The target is a DNA-binding transcriptional regulator of the MarR family, from Hyphomicrobiales. The site combines one face of a helix with a neighbouring loop.

Target sequence: MSSEDSQARTASKPASHSGSDTEPDFAPHAPVGHLLRRVYHKARETSAYLYRDFDVTPQQAAALFSVRRRGSLSQAEIGEAIAMEPANVHGLVARLKAKKLIEAERDPVDPRRMRIRLTKEGEVVVTTLSDAAKMSEETTLSPLSSAERATLMRLLRKMLVHPPVR

The starting binder has 68 residues: SEAAERLRRVIEALEAILTVYLNFVKNFGERIGRRAGAGHPPTREDIESFRDTTAQFARLAIQALEQL

The predicted pose of the binder on its target:
């Protein structure tokens, strides 16, 4: 079984990944994409436990954050905000409604349109997850000074603004 | 009155906080139970996350009460 082989190898000593406090297991010339992927996965692992017992997926949490930020959104706007296909957004919205974290209402300006907003419970969930996510982000960024964090954010945003080559 | 309306809003906020917290406790307990059934006792991290989450919900309740 591949999982037993992995367990035995990891359990005994994952030296290359968890060697000394200062022994990173990546090559000095690793492509930036590889490093970004590694940091992303580390950050995801740091925050994954926060969602485990709140019964929401990261995509569901992202949708809730988007609704809180905007106050209300249409279903299509939620899909755009979290980069999700319309058919999948429908299922996500249905599940969040079933959990009573969101509710739909007629747009007060145009009653033919539906708007989605957080329930009181949804606001509590988003606040709890947001606070926990900030703590997890601090853990991920802890090796960096505040100046280094500011520079990192600026450089990442700069990279995202430039179009892909080709 | 304004005081009565503030009290009502605070009670509603506390009810929502409790509802979400009890759902968390249910999910946590189900996860711990499944792991115990598989021979895995609660870890230090399980205990710490439960304590930290409970403390966070307590802070939310205090914040709601501060609206009085």
């Amino acid at each position: 079984m591949s999982s037993e082989d992995s367990q035995a190898r990891t359990a005994s000593k994952p030296a290359s990944h968890s060697g000394s406090d200062t022994e990173p297991d990546f090559a000095p010339h690793a492509p930036v994409g590889h490093l970004l992927r590694r940091v992303y996965h580390k950050a995801r692992e740091t925050s994954a436990y926060l969602y485990r017992d709140f019964d929401v997926t990261p995509q569901q949490a992202a949708a809730l954050f988007s609704v809180r930020r905007r106050g209300s959104l249409s279903q299509a706007e939620i899909g755009e905000a979290i980069a999700m296909e319309p058919a999948n957004v429908h299922g996500l919205v249905a599940r969040l409604k079933a959990k009573k974290l969101i509710e739909a209402e007629r747009d007060p300006v145009d009653p033919r349109r539906m708007r989605i907003r957080l329930t009181k419970e949804g606001e509590v969930v988003v606040t709890t997850l947001s606070d926990a996510a900030k703590m997890s982000e601090e853990t991920t960024l802890s090796p960096l000074s505040s100046a280094e964090r500011a520079t990192l954010m600026r450089l990442l945003r700069k990279m995202l603004v430039h179009p892909p080559v080709r | 009155s304004e005081a009565a309306e503030r009290l009502r809003r605070v009670i509603e906020a506390l009810e929502a906080i409790l509802t979400v917290y009890l759902n968390f406790v249910k999910n946590f307990g189900e996860r711990i139970g499944r792991r115990a059934g598989a021979g895995h006792p609660p870890t230090r991290e399980d205990i710490e996350s439960f304590r930290d989450t409970t403390a966070q919900f307590a802070r939310l309740a205090i914040q709601a009460l501060e609206q009085l």

The target's helix presents Lys120, Glu121, Val124, Val125, Thr127, Thr128 and Asp131, and its loop runs through Arg52, Asp53, Phe54 and Asp55. The binder meets them with two helices. Every structure and effect described here comes from computation, with nothing measured. All swaps are in the binder, and each variant is compared with the reference, the best design up to that point.

The Thr19→Arg + Phe28→Asn + Ser49→Phe + Phe57→Tyr variant is predicted to bind much less tightly than the starting design. In that reference, Thr19 touches the target's Glu121, Phe28 its Asp53, and Phe57 its Phe54, Val124 and Thr128, while Ser49 hardly engages. The variant cannot be placed reliably, and no single swap can be blamed.

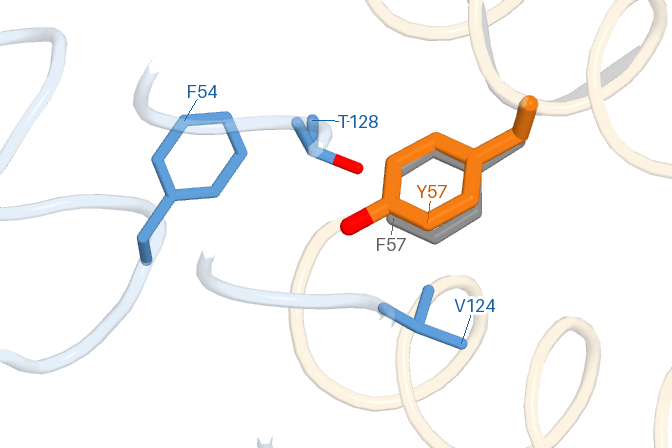
Phe57→Tyr beside the target's Phe54, Val124 and Thr128, with the old side chain gray, the new one orange and target residues blue. These views use one predicted model apiece and draw its polar contacts as dashes; the text goes by what most predictions agree on, which may be fewer bonds.

After Arg31→Asn, modelled binding drops sharply. Arg31, on the first helix, forms a salt bridge with the target's Asp53 despite lying close to the target's positive Arg52. Asparagine is shorter and neutral, and no convincing complex remains, which suggests that the bridge outweighs the repulsion.

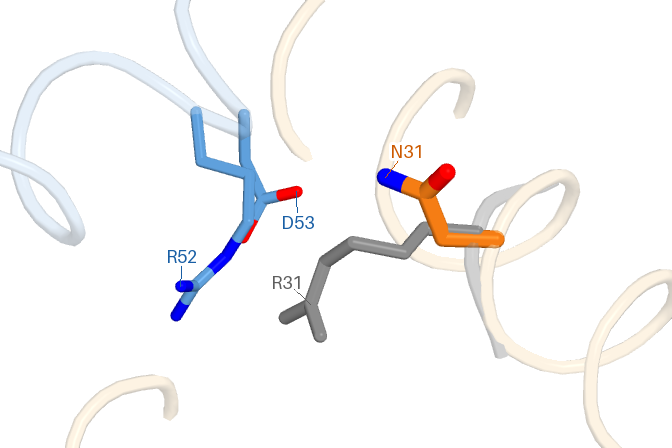
Arg31→Asn laid onto the reference pose, near the target's Arg52 and Asp53.

Against the reference, Phe24→Lys + Arg31→Tyr computes as far worse, with no dependable pose. The salt bridge is forfeited again, and a flexible charged chain replaces the ring lying against the target's Asp53 and Phe54. Either loss could contribute.

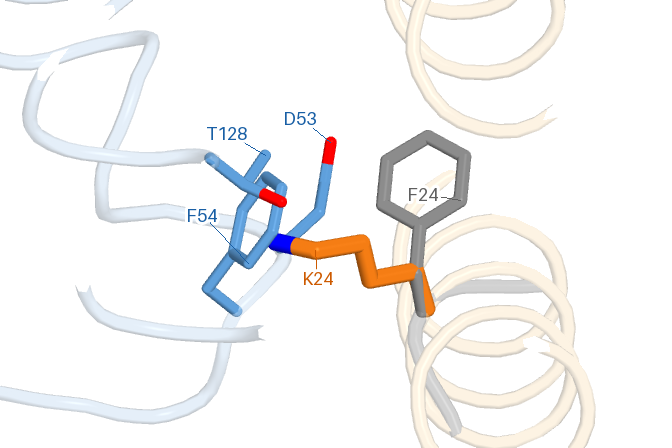
Phe24→Lys laid onto the reference pose, with the target's Asp53, Phe54 and Thr128.

The Gln56→Lys variant is expected to bind more tightly and becomes the reference. On the second helix, glutamine hydrogen-bonded to the target's Asp131 and the backbone of Thr128. Lysine still rests against both but makes a salt bridge to Asp131, and that charge pairing probably explains the gain. The binder's Glu12 also comes against the target's Lys120.

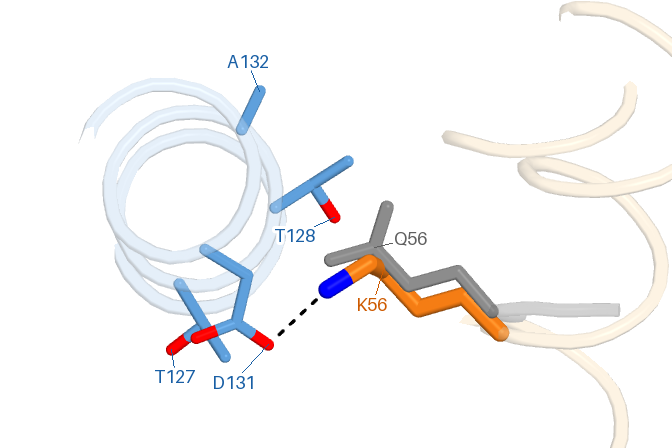
Gln56→Lys with the target's Thr127, Thr128, Asp131 and Ala132.

Predicted binding falls steeply after Arg31→Leu + Ser49→His, and the binder has no settled position. Ser49, on the second helix, had touched the target's Tyr49. Leucine cannot pair with the target's Asp53, which may be explanation enough, so we learn little about histidine.

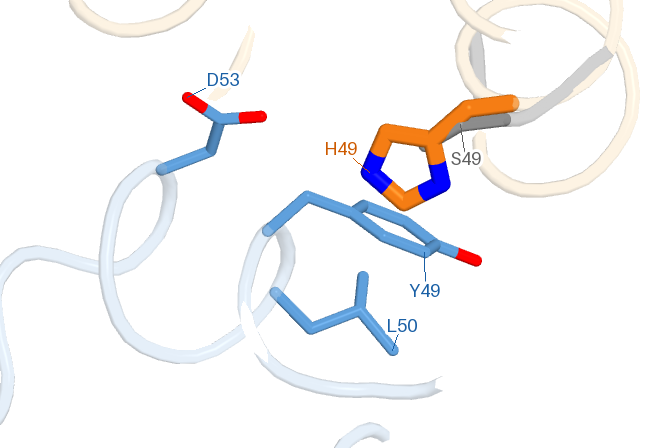
Ser49→His laid onto the reference pose, near the target's Tyr49, Leu50 and Asp53.

Val20→Ala comes out far worse in the calculation. From the first helix, the valine nestles among the target's Phe54, Glu121, Val124 and Val125. Removing just two methyl groups leaves no credible pose, presumably because alanine underfills this largely hydrophobic patch.

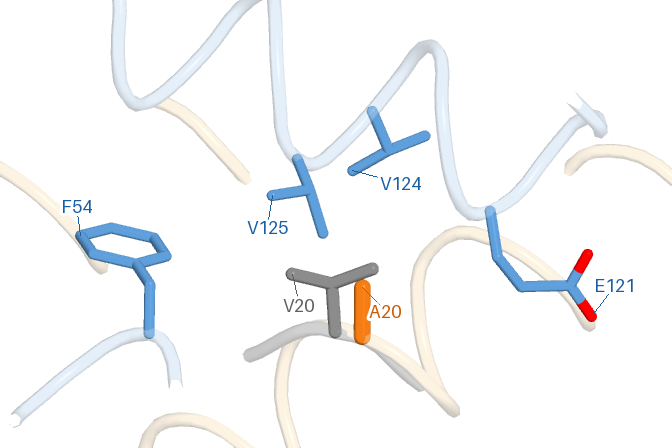
Val20→Ala among the target's Phe54, Glu121, Val124 and Val125.

The Asn27→Asp + Arg31→Leu variant is predicted to bind much more weakly, and its placement is uncertain. Asn27 hydrogen-bonds to the backbone of the target's Asp53. Aspartate would put a negative charge beside that acid just as the compensating arginine disappears, though the two effects cannot be separated.

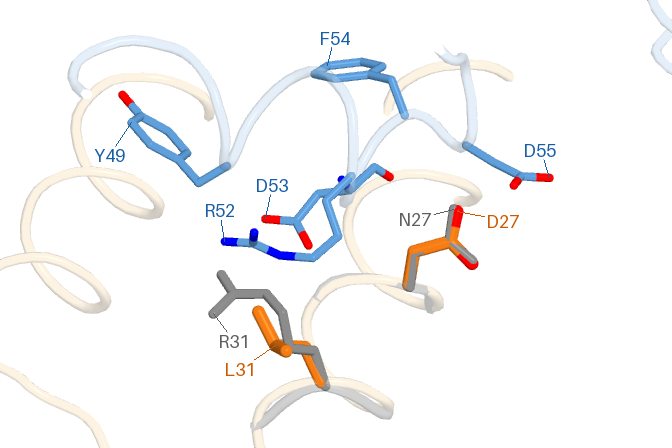
Asn27→Asp + Arg31→Leu laid onto the reference pose, with the target's Tyr49 and Arg52 through Asp55.

With Ala16→Glu + Asn27→Gln + Thr53→Val + Phe57→Asn, computed binding goes far down and no reliable complex emerges. Ala16 sits against the target's Lys120 and Glu121, where glutamate may crowd or repel. Position 27 grows longer, and two binder residues touching the target's Phe54, Thr53 and Phe57, change together. Several of these could do harm.

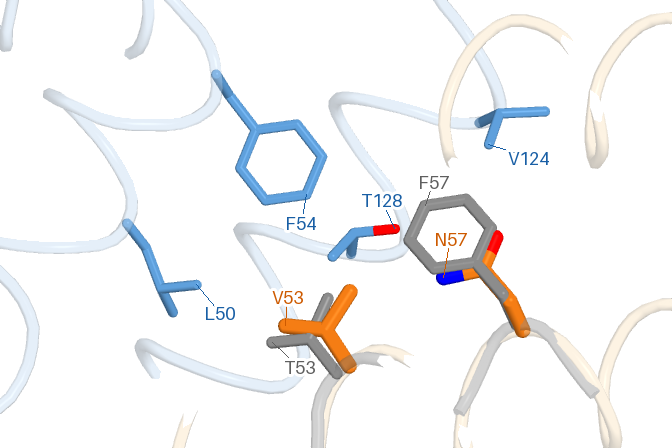
Phe57→Asn and Thr53→Val laid onto the reference pose, near the target's Leu50, Phe54, Val124 and Thr128.

Leu60→Tyr + Gln63→Glu is better by prediction, and both swaps enter the reference. Leu60, on the second helix, only grazed the target. Tyrosine reaches the target's Val124 and Thr127 and hydrogen-bonds to its Thr128, while the binder's Lys56 lets go of that threonine. Neither residue at 63 makes a lasting contact, so the ring is the likelier contributor, although it is not tested alone.

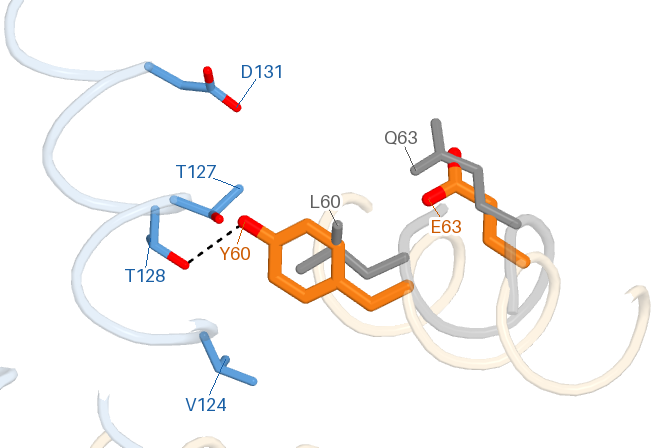
Leu60→Tyr + Gln63→Glu, with the target's Val124, Thr127, Thr128 and Asp131.

The Val20→Gln variant is modelled as binding far less tightly. Glutamine still touches the target's Glu121, Val124 and Val125 but loses Phe54. So does the binder's Phe57, and its Tyr60 slips off the target's Val124. New hydrogen bonds elsewhere do not compensate. Taken with alanine, this suggests that position 20 needs both adequate bulk and nonpolar character.

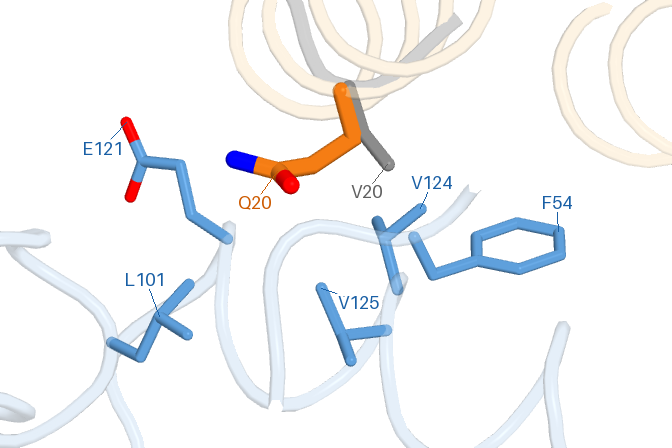
Val20→Gln amid the target's Phe54, Leu101, Glu121, Val124 and Val125.

After Thr19→Arg + Phe24→Tyr + Ser49→Tyr + Tyr60→Leu, predicted binding rises, and this becomes the reference. Arg19 turns a glancing contact with the target's Glu121 into a salt bridge. Tyr24 keeps the ring against the target's Asp53 and Phe54, and the binder's new Tyr49 hydrogen-bonds to Asp53. The restored Leu60 gives up tyrosine's contacts, and the binder's Val20 and Phe28 ease off the loop. The new polar links plausibly outweigh those losses, but the credit belongs to the set.

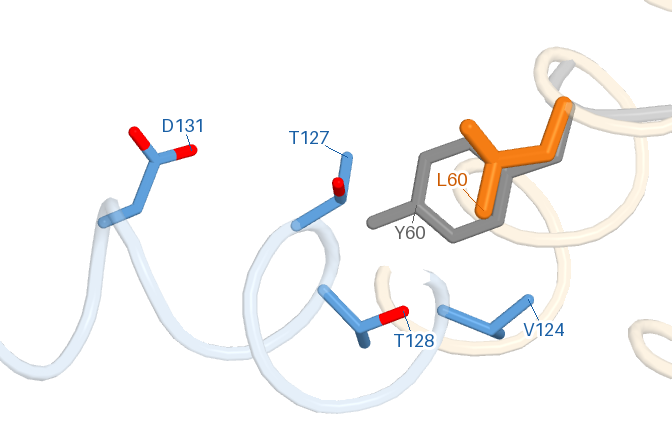
Tyr60→Leu beside the target's Val124, Thr127, Thr128 and Asp131.

Phe57→Val is computed to be far worse than this reference. The phenyl ring spans the target's loop and helix, touching Phe54, Val124 and Thr128, whereas valine merely brushes Thr128. Being hydrophobic is apparently not enough without the reach.

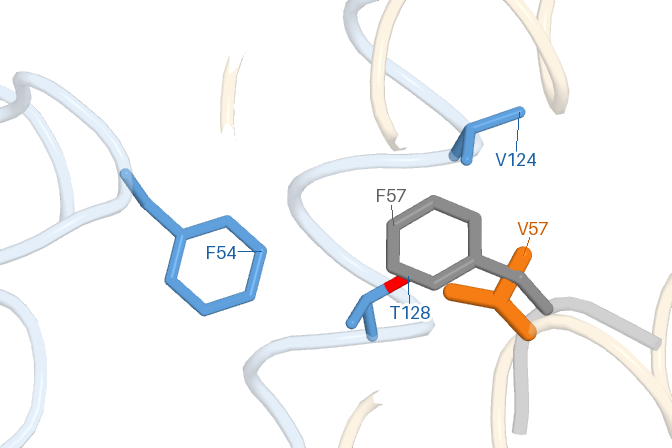
Phe57→Val with the target's Phe54, Val124 and Thr128.

The Tyr24→Thr + Phe28→Gln variant has much weaker predicted binding. Thr24 still meets the target's Asp53 and Phe54, and Gln28 touches Asp53 more than phenylalanine did, although the binder's Tyr49 no longer lies against it. The contacts hardly explain so large a loss, but removing two rings may leave the packing thinner.

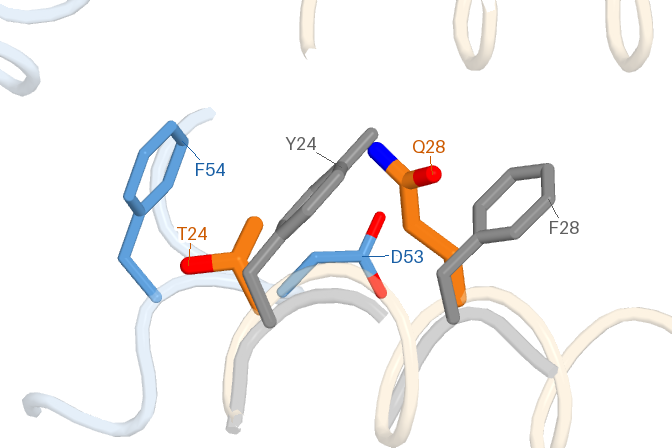
Tyr24→Thr + Phe28→Gln near the target's Asp53 and Phe54.

Modelled binding declines heavily with Arg31→Gln + Lys56→Gln. Gln31 touches the target's Arg52 without the charge conflict but loses Asp53, and Gln56 offers the target's Asp131 only a neutral hydrogen bond. Two salt bridges are gone, consistent with the earlier single swaps at these positions.

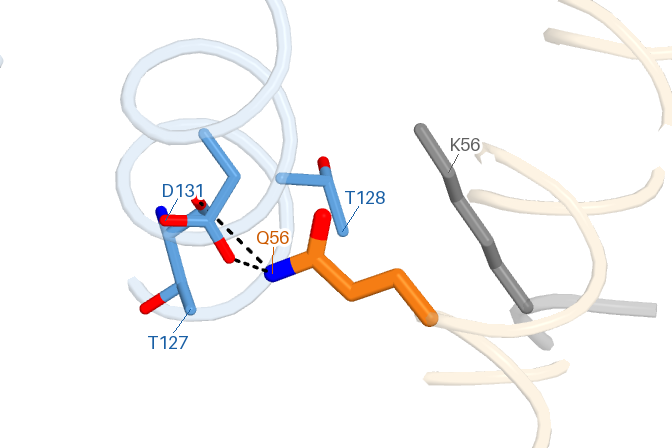
Lys56→Gln beside the target's Thr127, Thr128 and Asp131.

The prediction for Arg19→Lys + Tyr24→Phe + Tyr49→Gln + Leu60→Ala is far worse, and the binder shifts. Lys19 keeps the charge but leaves the target's Glu121 for its Lys100 and the backbone of Ala98. Gln49 trades the target's Asp53 for Leu50, Phe24 holds its loop contacts, and Ala60 makes little contact. The binder's Val20 comes away from the target's Val124 and Val125, so the cost may lie in the overall displacement.

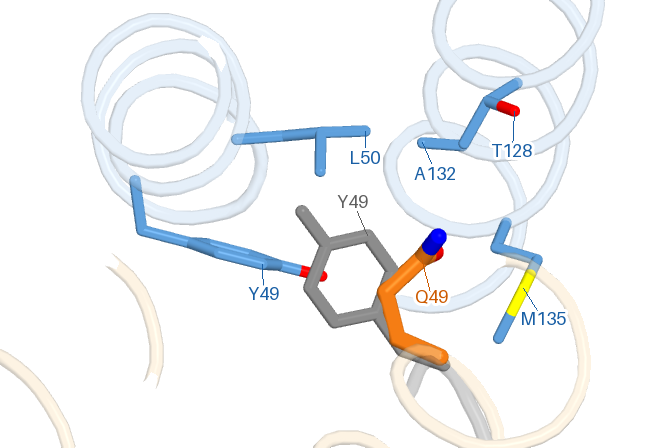
Tyr49→Gln with the old binder laid onto the new pose, near the target's Tyr49, Leu50, Thr128, Ala132 and Met135.

The Tyr49→Arg + Phe57→Tyr variant is expected to bind less tightly. Despite its charge, Arg49 lies on the target's Leu50 and Met135, abandoning the hydrogen bond to Asp53. Tyr57 gains a hydrogen bond to the target's Thr128 but loses Phe54. Both swaps thus give up a hold on the loop, which a new bond from the binder's Asn23 to the target's Asp55 seemingly cannot repay.

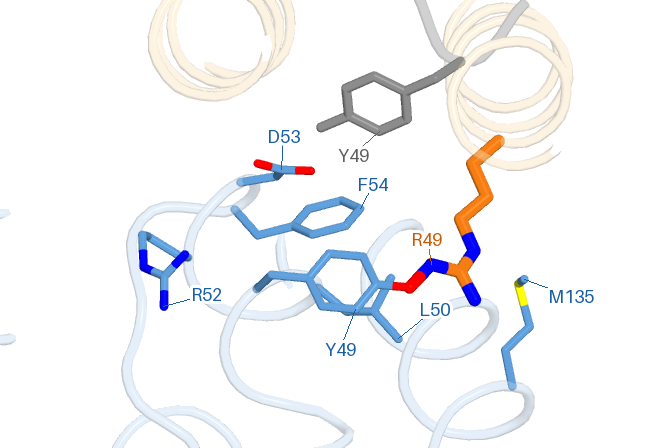
Tyr49→Arg with the target's Tyr49, Leu50, Arg52, Asp53, Phe54 and Met135.

The best design overall carries Thr19→Arg + Phe24→Tyr + Ser49→Tyr + Gln56→Lys + Gln63→Glu. It is predicted to bind far better than the start, with a confidently modelled interface.

Final sequence: SEAAERLRRVIEALEAILRVYLNYVKNFGERIGRRAGAGHPPTREDIEYFRDTTAKFARLAIEALEQL

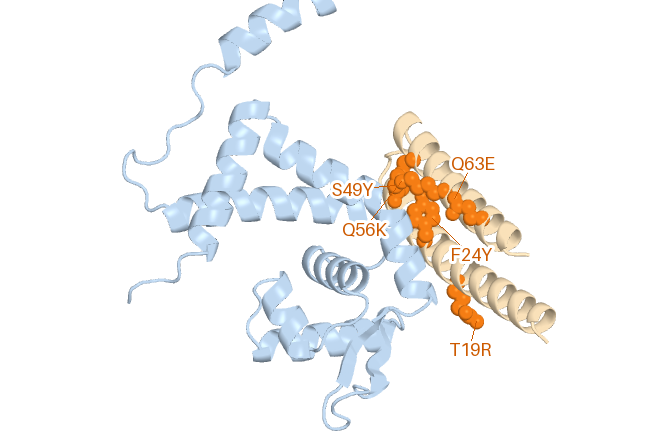
The final complex, with the target pale blue, the binder pale orange and side chains that differ from the start as orange spheres.

For this target, the predictions favor a hydrophobic centre flanked by partners for its acidic residues. The centre wants a valine-sized nonpolar side chain at binder position 20, against the target's Val124 and Val125, and phenylalanine at 57, reaching from the target's Phe54 to Thr128. Around it, Arg31 pairs with the target's Asp53 and Lys56 with its Asp131, each supported by a single swap.

Evidence from combined swaps also favors Arg19 opposite the target's Glu121, a ring at 24 against its Phe54, and Asn27 and the binder's Tyr49 hydrogen-bonding to its Asp53. Ala16 is safest left small, while position 60 accommodates leucine or tyrosine. The changes to avoid are shrinking 20 or 57, making 20 polar, and removing the positive charge at 31 or 56. Extra hydrogen bonds elsewhere do not appear to make up for losing the central packing.